Side-chain swaps in a minibinder against a purine NTP pyrophosphatase

The target is a non-canonical purine NTP pyrophosphatase from Eubacteriales.

Target sequence: MIKPMRFVTGNKRKIEEYTRLLEPYTFIPVRLIVREPQGDDQREIVRRKVLMAFAEKRASLFVDHTGLSIEAWNELPGGLTPEIWSKLGMQGFLRLMQCETNRKVTLRTIIGYCCSRRIQIFEAEMQGVVATQPDGAGDTWECLFIPEGFDKSLASLTVEERIKVTARAKAARKFKKFLDSQAVRTW

Starting binder: MIEEVREALRKLGFSEEKVEKIIRVLREEFGEDSPDAWEVFLFVVKQQIKKRKQLEEYALESSS

Modelled complex:
């Protein structure tokens, strides 16, 4: 019996987005019992997380990770964006960016997939700037990222906009293309 | 801890002016009684230093 694919997350917004992005493929959201790994860069973090999750769950699954690389900060915080955000928050980030004329930031999303020990990585980037003031609902870094070509933050985009333009959407389309190739191979 | 963060920021290539601005903001945001926050920030900077050193080593391999 083939178990349904799992998605390691506790984030309801991610569940909604991937549900739309991966149609007709389905998944079951799960959480890890073990502590999430840390590492040097995003790919290493994702590889370690997906392997640990596979060992725990014994089912095919995927994880994702998003990091911000701020040009004026020599690409900090990178793959450790969640850790830094937990200590600085919105106001701390804004104060560090105060008076920076170079507000360029790259957002990178990486999806890791594991089925029977093979790891596949799907990634995409998007460019933007760090906002001068928060925009949109909530208190996440998405309130501070204004994508290139937009005049509002990620937090202010509708789900329809996000699934068309974001790095997550682009990475998920690569992942879906891989899944499509696996289904065709049975024939 | 603050001195370790200052040194790490220098190694990552920030100017002295920017190092002192960053330290000032972190003092205001973390306070002096939040060693966990200072340790997390130091760890993040050290990981970026390590990443840059690895990239430089790859470049040297191609030239040597």
């Amino acid at each position: 019996m083939i178990k349904p694919m799992r998605f390691v997350t506790g984030n309801k917004r991610k569940i909604e987005e991937y549900t739309r992005l991966l149609e007709p493929y389905t998944f079951i959201p799960v959480r890890l019992i073990v502590r999430e790994p840390q590492g040097d860069d995003q790919r290493e973090i994702v590889r370690r997380k997906v392997l640990m999750a596979f060992a725990e769950k014994r089912a095919s699954l995927f994880v994702d990770h998003t990091g911000l690389s701020i040009e004026a900060w020599n690409e900090l915080p990178g793959g450790l964006t969640p850790e830094i955000w937990s200590k600085l928050g919105m106001q701390g980030f804004l104060r560090l960016m105060q008076c920076e004329t170079n507000r360029k930031v790259t957002l990178r999303t990486i999806i890791g997939y594991c089925c029977s020990r093979r790891i596949q990585i799907f990634e995409a980037e998007m460019q933007g700037v760090v906002a001068t003031q928060p925009d949109g609902a909530g208190d996440t870094w998405e309130c501070l990222f204004i994508p290139e070509g937009f005049d509002k933050s990620l937090a202010s985009l509708t789900v329809e906009e996000r699934i068309k333009v974001t790095a997550r959407a682009k990475a998920a389309r690569k992942f879906k293309k891989f899944l499509d190739s696996q289904a065709v191979r049975t024939w | 801890m603050i001195e370790e963060v200052r040194e790490a920021l220098r190694k990552l290539g920030f100017s002295e002016e920017k190092v002192e601005k960053i330290i000032r903001v972190l003092r205001e945001e973390f306070g002096e009684d939040s060693p966990d926050a200072w340790e997390v920030f130091l760890f993040v900077v050290k990981q970026q230093i390590k990443k840059r050193k690895q990239l430089e080593e790859y470049a040297l391999e191609s030239s040597s």

Every binding outcome here is computed from a predicted structure, and neither is measured.

The first mutant makes two swaps in the binder's second helix, K18→L and F30→V. K18 forms a salt bridge with target E100 and a hydrogen bond to the backbone of target A72, while F30 rests against target K87 and L88. This mutant comes out far behind the starting design in the prediction and is dropped. It cannot be placed reliably on the target, so there are no new contacts to read. Losing the lysine's polar links, the aromatic ring or both could be responsible.

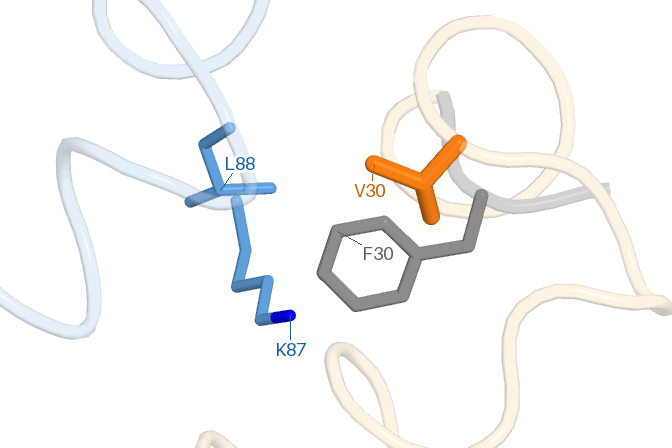
Binder F30→V beside target K87 and L88, with the old side chain gray, the new one orange and target residues blue. Each close-up shows one of several predicted models, with close polar atoms joined by dashes; the discussion ignores those that don't recur across predictions.

Next comes Q54→R in the binder's third helix, where the glutamine only grazes target D40. The prediction puts this mutant ahead, making it the running best. R54 forms a salt bridge with D40, and the likely gain is a positive charge meeting a carboxylate that the neutral amide hardly engages.

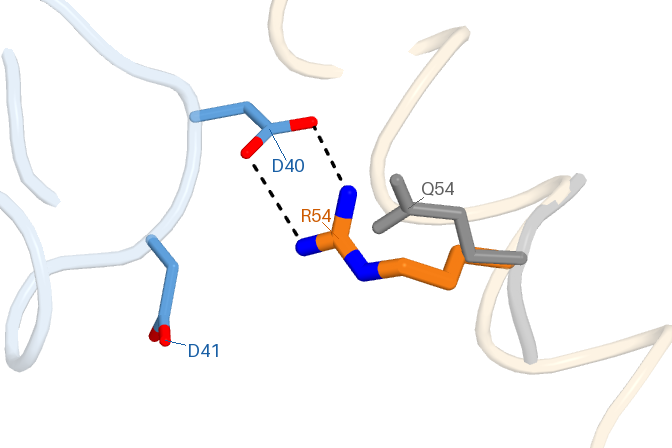
Binder Q54→R near target D40 and D41.

With R54 in place, V40→D changes a third-helix valine that lies against target E83 and K87. It comes out behind, and the valine stays. The new aspartate still touches K87 and forms a salt bridge with it. However, it also puts a negative charge near target E83 and may have to shed bound water, costs that plausibly outweigh the ion pair.

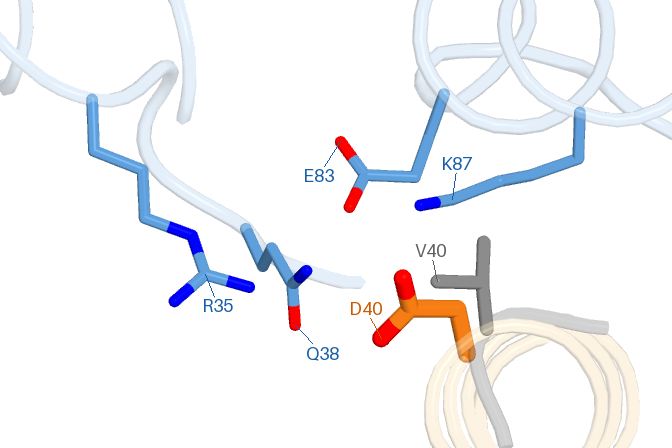
Binder V40→D among target R35, Q38, E83 and K87.

In the second helix, E29→F replaces a glutamate that touches target G92 and pairs with the charge of target R95. The mutant moves ahead in the prediction and is carried forward. F29 spreads across target L88, Q91, G92 and R95, while binder L26 gains contact with L88 and binder Q47 hydrogen-bonds to the backbone of target D40. Glycine leaves room on a helix surface, and a ring covering that space may compensate for the lost salt bridge.

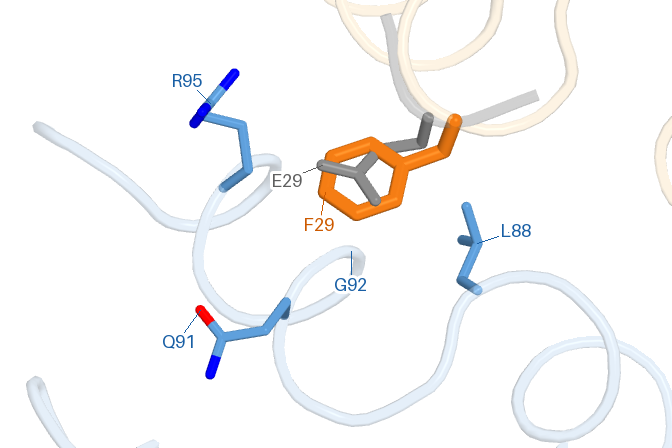
Binder E29→F with target L88, Q91, G92 and R95.

K21→F and I22→M alter neighbors on the same binder helix. K21 hydrogen-bonds to the backbone of target Q98, and I22 leans on target L96. Together they come out ahead and join the running best. Both F21 and M22 contact L96, although binder L26 and F29 lose target L88 and binder Q47 loses its hydrogen bond. Better nonpolar cover for L96 is a reasonable explanation, but neither swap can be credited alone.

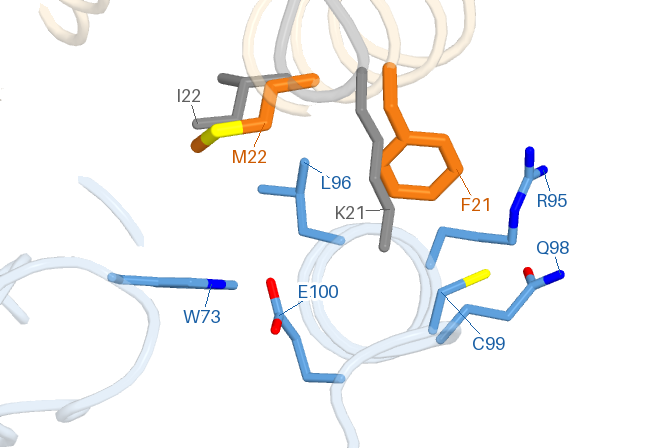
Binder K21→F and I22→M near target W73, R95, L96, Q98, C99 and E100.

R54→K exchanges the binder arginine paired with target D40 for the other strongly basic residue. The prediction is essentially level, so R54 remains. Lysine makes the same salt bridge, suggesting that positive charge matters more here than the shape of the group carrying it.

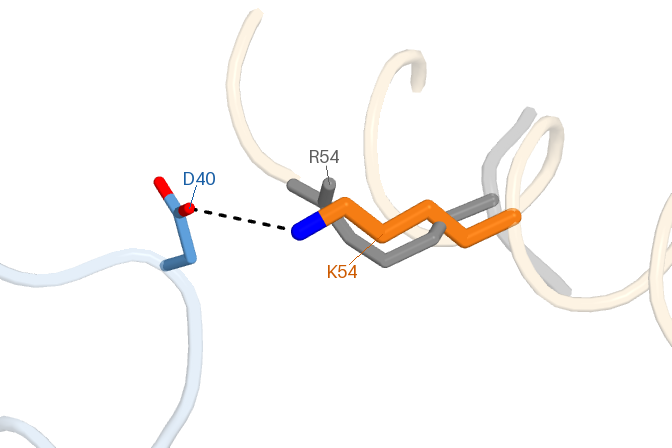
Binder R54→K beside target D40.

F29→E restores the binder's original glutamate, removing a ring that now touches target Q91, G92 and R95. This mutant roughly ties with the running best, which keeps F29. E29 touches G92 and regains the R95 salt bridge, binder E28 settles against R95, and the hydrogen bond from binder Q47 returns. The ring's earlier advantage seems to depend on its surroundings, perhaps because it no longer reaches target L88 in this background.

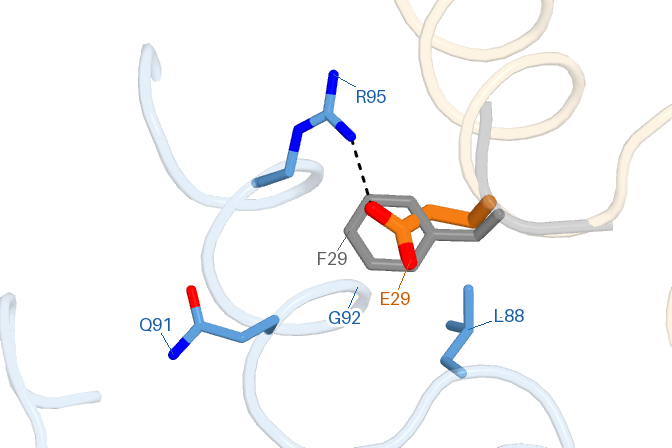
Binder F29→E with target L88, Q91, G92 and R95.

Another mutant combines F30→W in the second helix with V44→A in the third. F30 contacts target K87 and L88, and V44 contacts target P77, L80 and I84. The pair comes out ahead in the prediction, and both swaps are kept. W30 retains the ring's contacts and adds a hydrogen bond to the K87 backbone, which an indole can donate and a phenyl ring cannot. A44 still meets L80 and I84. Binder L26 and F29 regain L88 and binder V45 reaches target L76, though some other third-helix contacts disappear. The new bond, a closer fit around alanine or both may explain the gain.

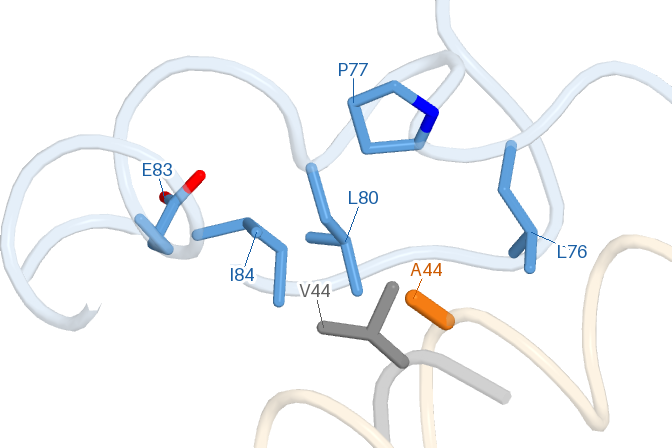
Binder V44→A among target L76, P77, L80, E83 and I84.

K18→I and K50→E replace two binder lysines. K18 holds target A72 and E100, whereas K50, in the third helix, now only brushes target D40. The result falls behind and is set aside. Neither new residue keeps a steady contact. Losing the polar links of K18 is a likely cost, consistent with the first mutant, but placing a glutamate near the acidic D40 could also contribute.

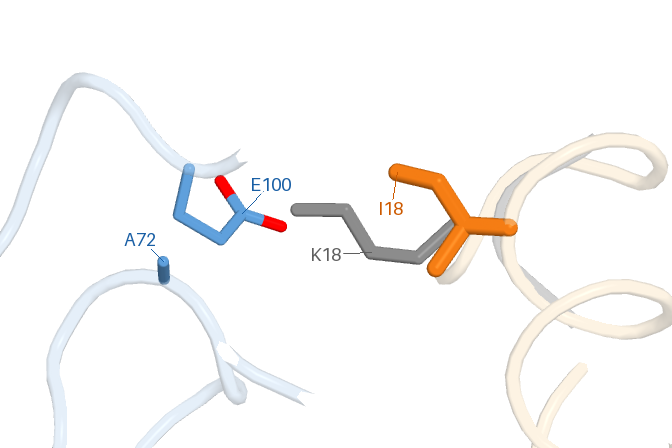
Binder K18→I beside target A72 and E100.

R24→K changes a second-helix arginine that has no lasting contact with the target. It comes out about even and is not adopted. K24 sits near the like charge of target R95 with no evident penalty, perhaps because the swap leaves the binder's charge unchanged and both side chains are flexible.

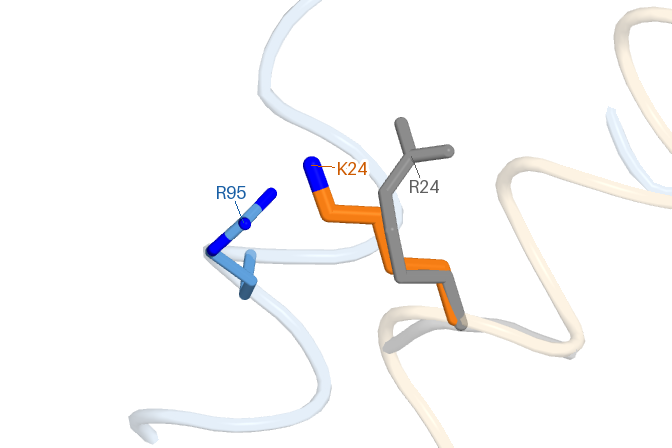
Binder R24→K near target R95.

In the third helix, A37→S and R52→N replace an alanine lying against target K87 and an arginine that skims target N74. The prediction hardly moves, and the running best stands. S37 keeps the K87 contact, while N52 has no steady partner. Serine is probably small enough to stand in for alanine, and the arginine seems to have little to lose.

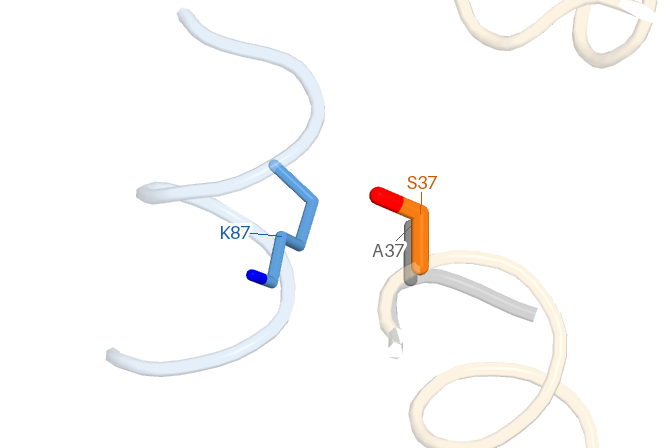
Binder A37→S beside target K87.

V40→T revisits the binder valine, which at this stage contacts target E83 and I84. Threonine finishes level with it, so V40 is retained. T40 makes only glancing contact with target L80, E83, I84 and K87. Set beside the aspartate result, this suggests that the site tolerates a neutral side chain of valine's shape more readily than a negative charge.

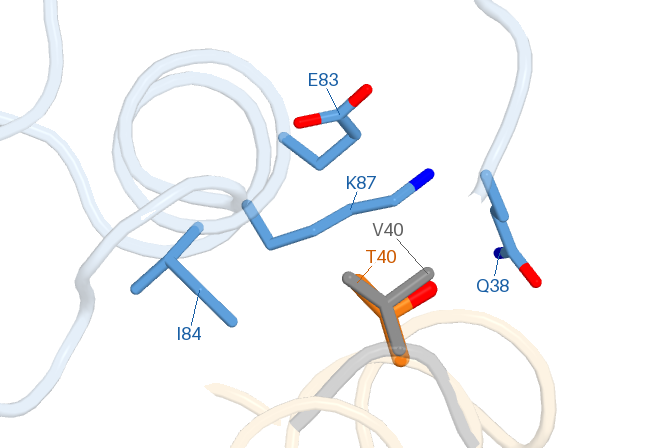
Binder V40→T among target Q38, E83, I84 and K87.

F21→L and F43→M exchange two binder rings for nonaromatic hydrophobic side chains. F21 touches target L96, and F43, in the third helix, covers target Q38, G39 and L80. The mutant is neither ahead nor behind to any real degree, and both rings stay. L21 has no steady contact, M43 keeps Q38 and L80, and binder F29 loses target L88. The thinner contacts do not explain the tie, but neither ring appears essential.

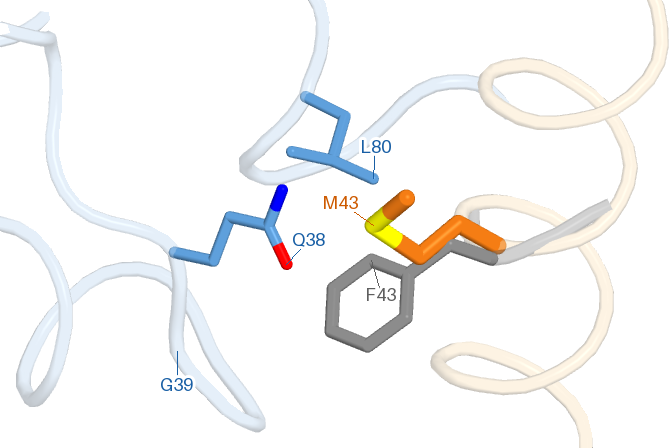
Binder F43→M with target Q38, G39 and L80.

W30→F is paired with Q48→N in the third helix. W30 contacts target K87 and L88 and bonds to the K87 backbone, while Q48 lies along target E75 and L76. In the prediction this mutant trails the running best, and it is discarded. F30 keeps both neighbors but lacks the hydrogen bond. The shorter N48 keeps L76, loses E75 and bonds to the backbone of target N74, and binder F14 slips off L76. The result fits a useful role for tryptophan, although the changes around L76 could equally be the cause.

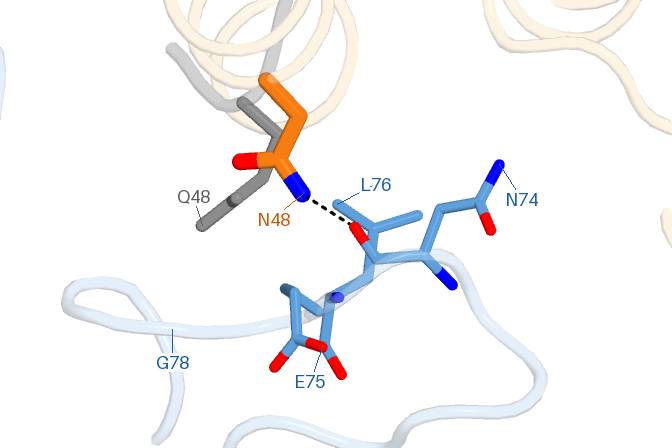
Binder Q48→N near target N74, E75, L76 and G78.

L26→F and R52→E change a second-helix leucine resting on target L88 and the binder arginine at the edge of target N74. The pair lands behind, and neither is kept. F26 reaches target L96 as well as L88, E52 hydrogen-bonds to N74, and binder F41 gains target L76, but binder Q48 loses target E75 and L76. The larger ring or the reversed charge may shift how the third helix sits, costing more than the new contacts return.

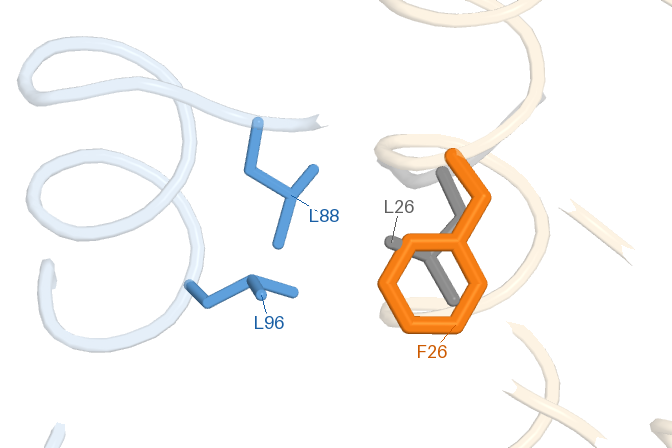
Binder L26→F beside target L88 and L96.

L12→W and F29→Y enlarge residues in the binder's first and second helices. L12 nestles against target N74 and L76 and makes a backbone hydrogen bond to N74, and F29 spans target L88, Q91, G92 and R95. The prediction places this mutant far behind, leaving the running best unchanged. W12 adds a hydrogen bond to the N74 backbone but loses L76, Y29 keeps the same partners, and binder L26 gains target L96. Tryptophan may fit the target loop poorly, or the tyrosine hydroxyl may be awkward to bury, but the contacts do not explain so large a drop.

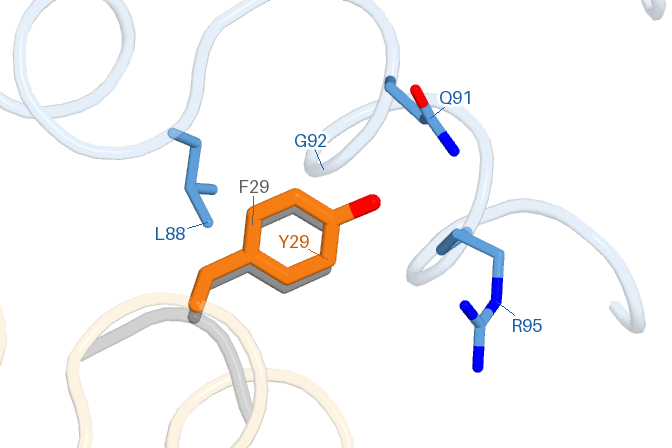
Binder F29→Y with target L88, Q91, G92 and R95.

L12→G and A44→S replace the binder leucine on target N74 and L76 and the binder alanine on target L80 and I84. This mutant comes out behind and is not carried forward. G12 preserves only the backbone hydrogen bond to N74. S44 keeps L80 and bonds to the backbone of target P77, but loses I84. Both swaps give up nonpolar contact, and glycine may also loosen the helix, so either could account for the decline.

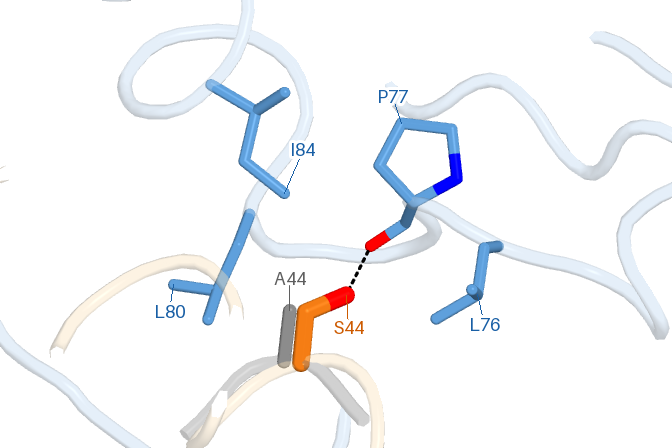
Binder A44→S among target L76, P77, L80 and I84.

The overall best carries K21→F, I22→M, E29→F, F30→W, V44→A and Q54→R, and it comes out far ahead of the starting design in the prediction.

Final binder: MIEEVREALRKLGFSEEKVEFMIRVLREFWGEDSPDAWEVFLFAVKQQIKKRKRLEEYALESSS

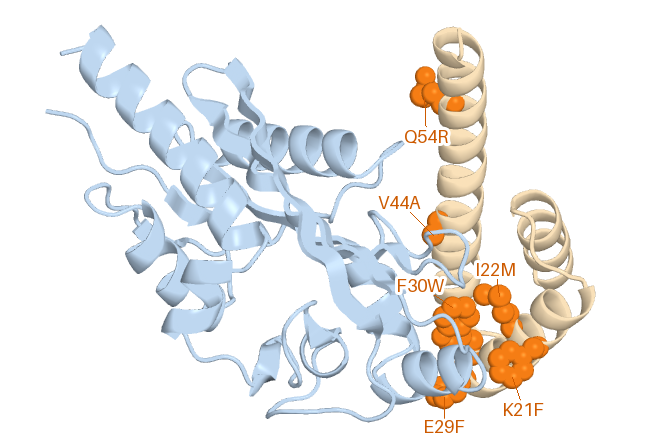
The final complex, with the target pale blue, the binder pale orange and side chains that differ from the start as orange spheres.

The predictions favor a binder whose second and third helices cover the target's nonpolar L76, L80, I84, L88 and L96. In the second helix, that means hydrophobic residues at 21, 22 and 25 against target L96, and L26, F29 and W30 around target L88, with the tryptophan also bonding to the target backbone. The rings at 21 and 29 appear replaceable in some backgrounds. In the third helix, the favored arrangement has valine or threonine at 40, phenylalanine or methionine at 43, a small alanine at 44 and glutamine at 48.

Around this core, the predictions favor keeping binder L12, which joins binder F14 on target N74 and L76, and binder K18 against target A72 and E100. A positive residue at binder position 54 helps when introduced, although its salt bridge to target D40 is not among the final modelled contacts. The clearest thing to avoid is aspartate at binder position 40. Mutants that replace binder L12, K18 or Q48, shrink position 30, or combine F26 with E52 also fall behind, though that evidence comes from paired swaps. Several of the trailing mutants gain a hydrogen bond or salt bridge, so a new polar contact alone is no assurance of better predicted binding.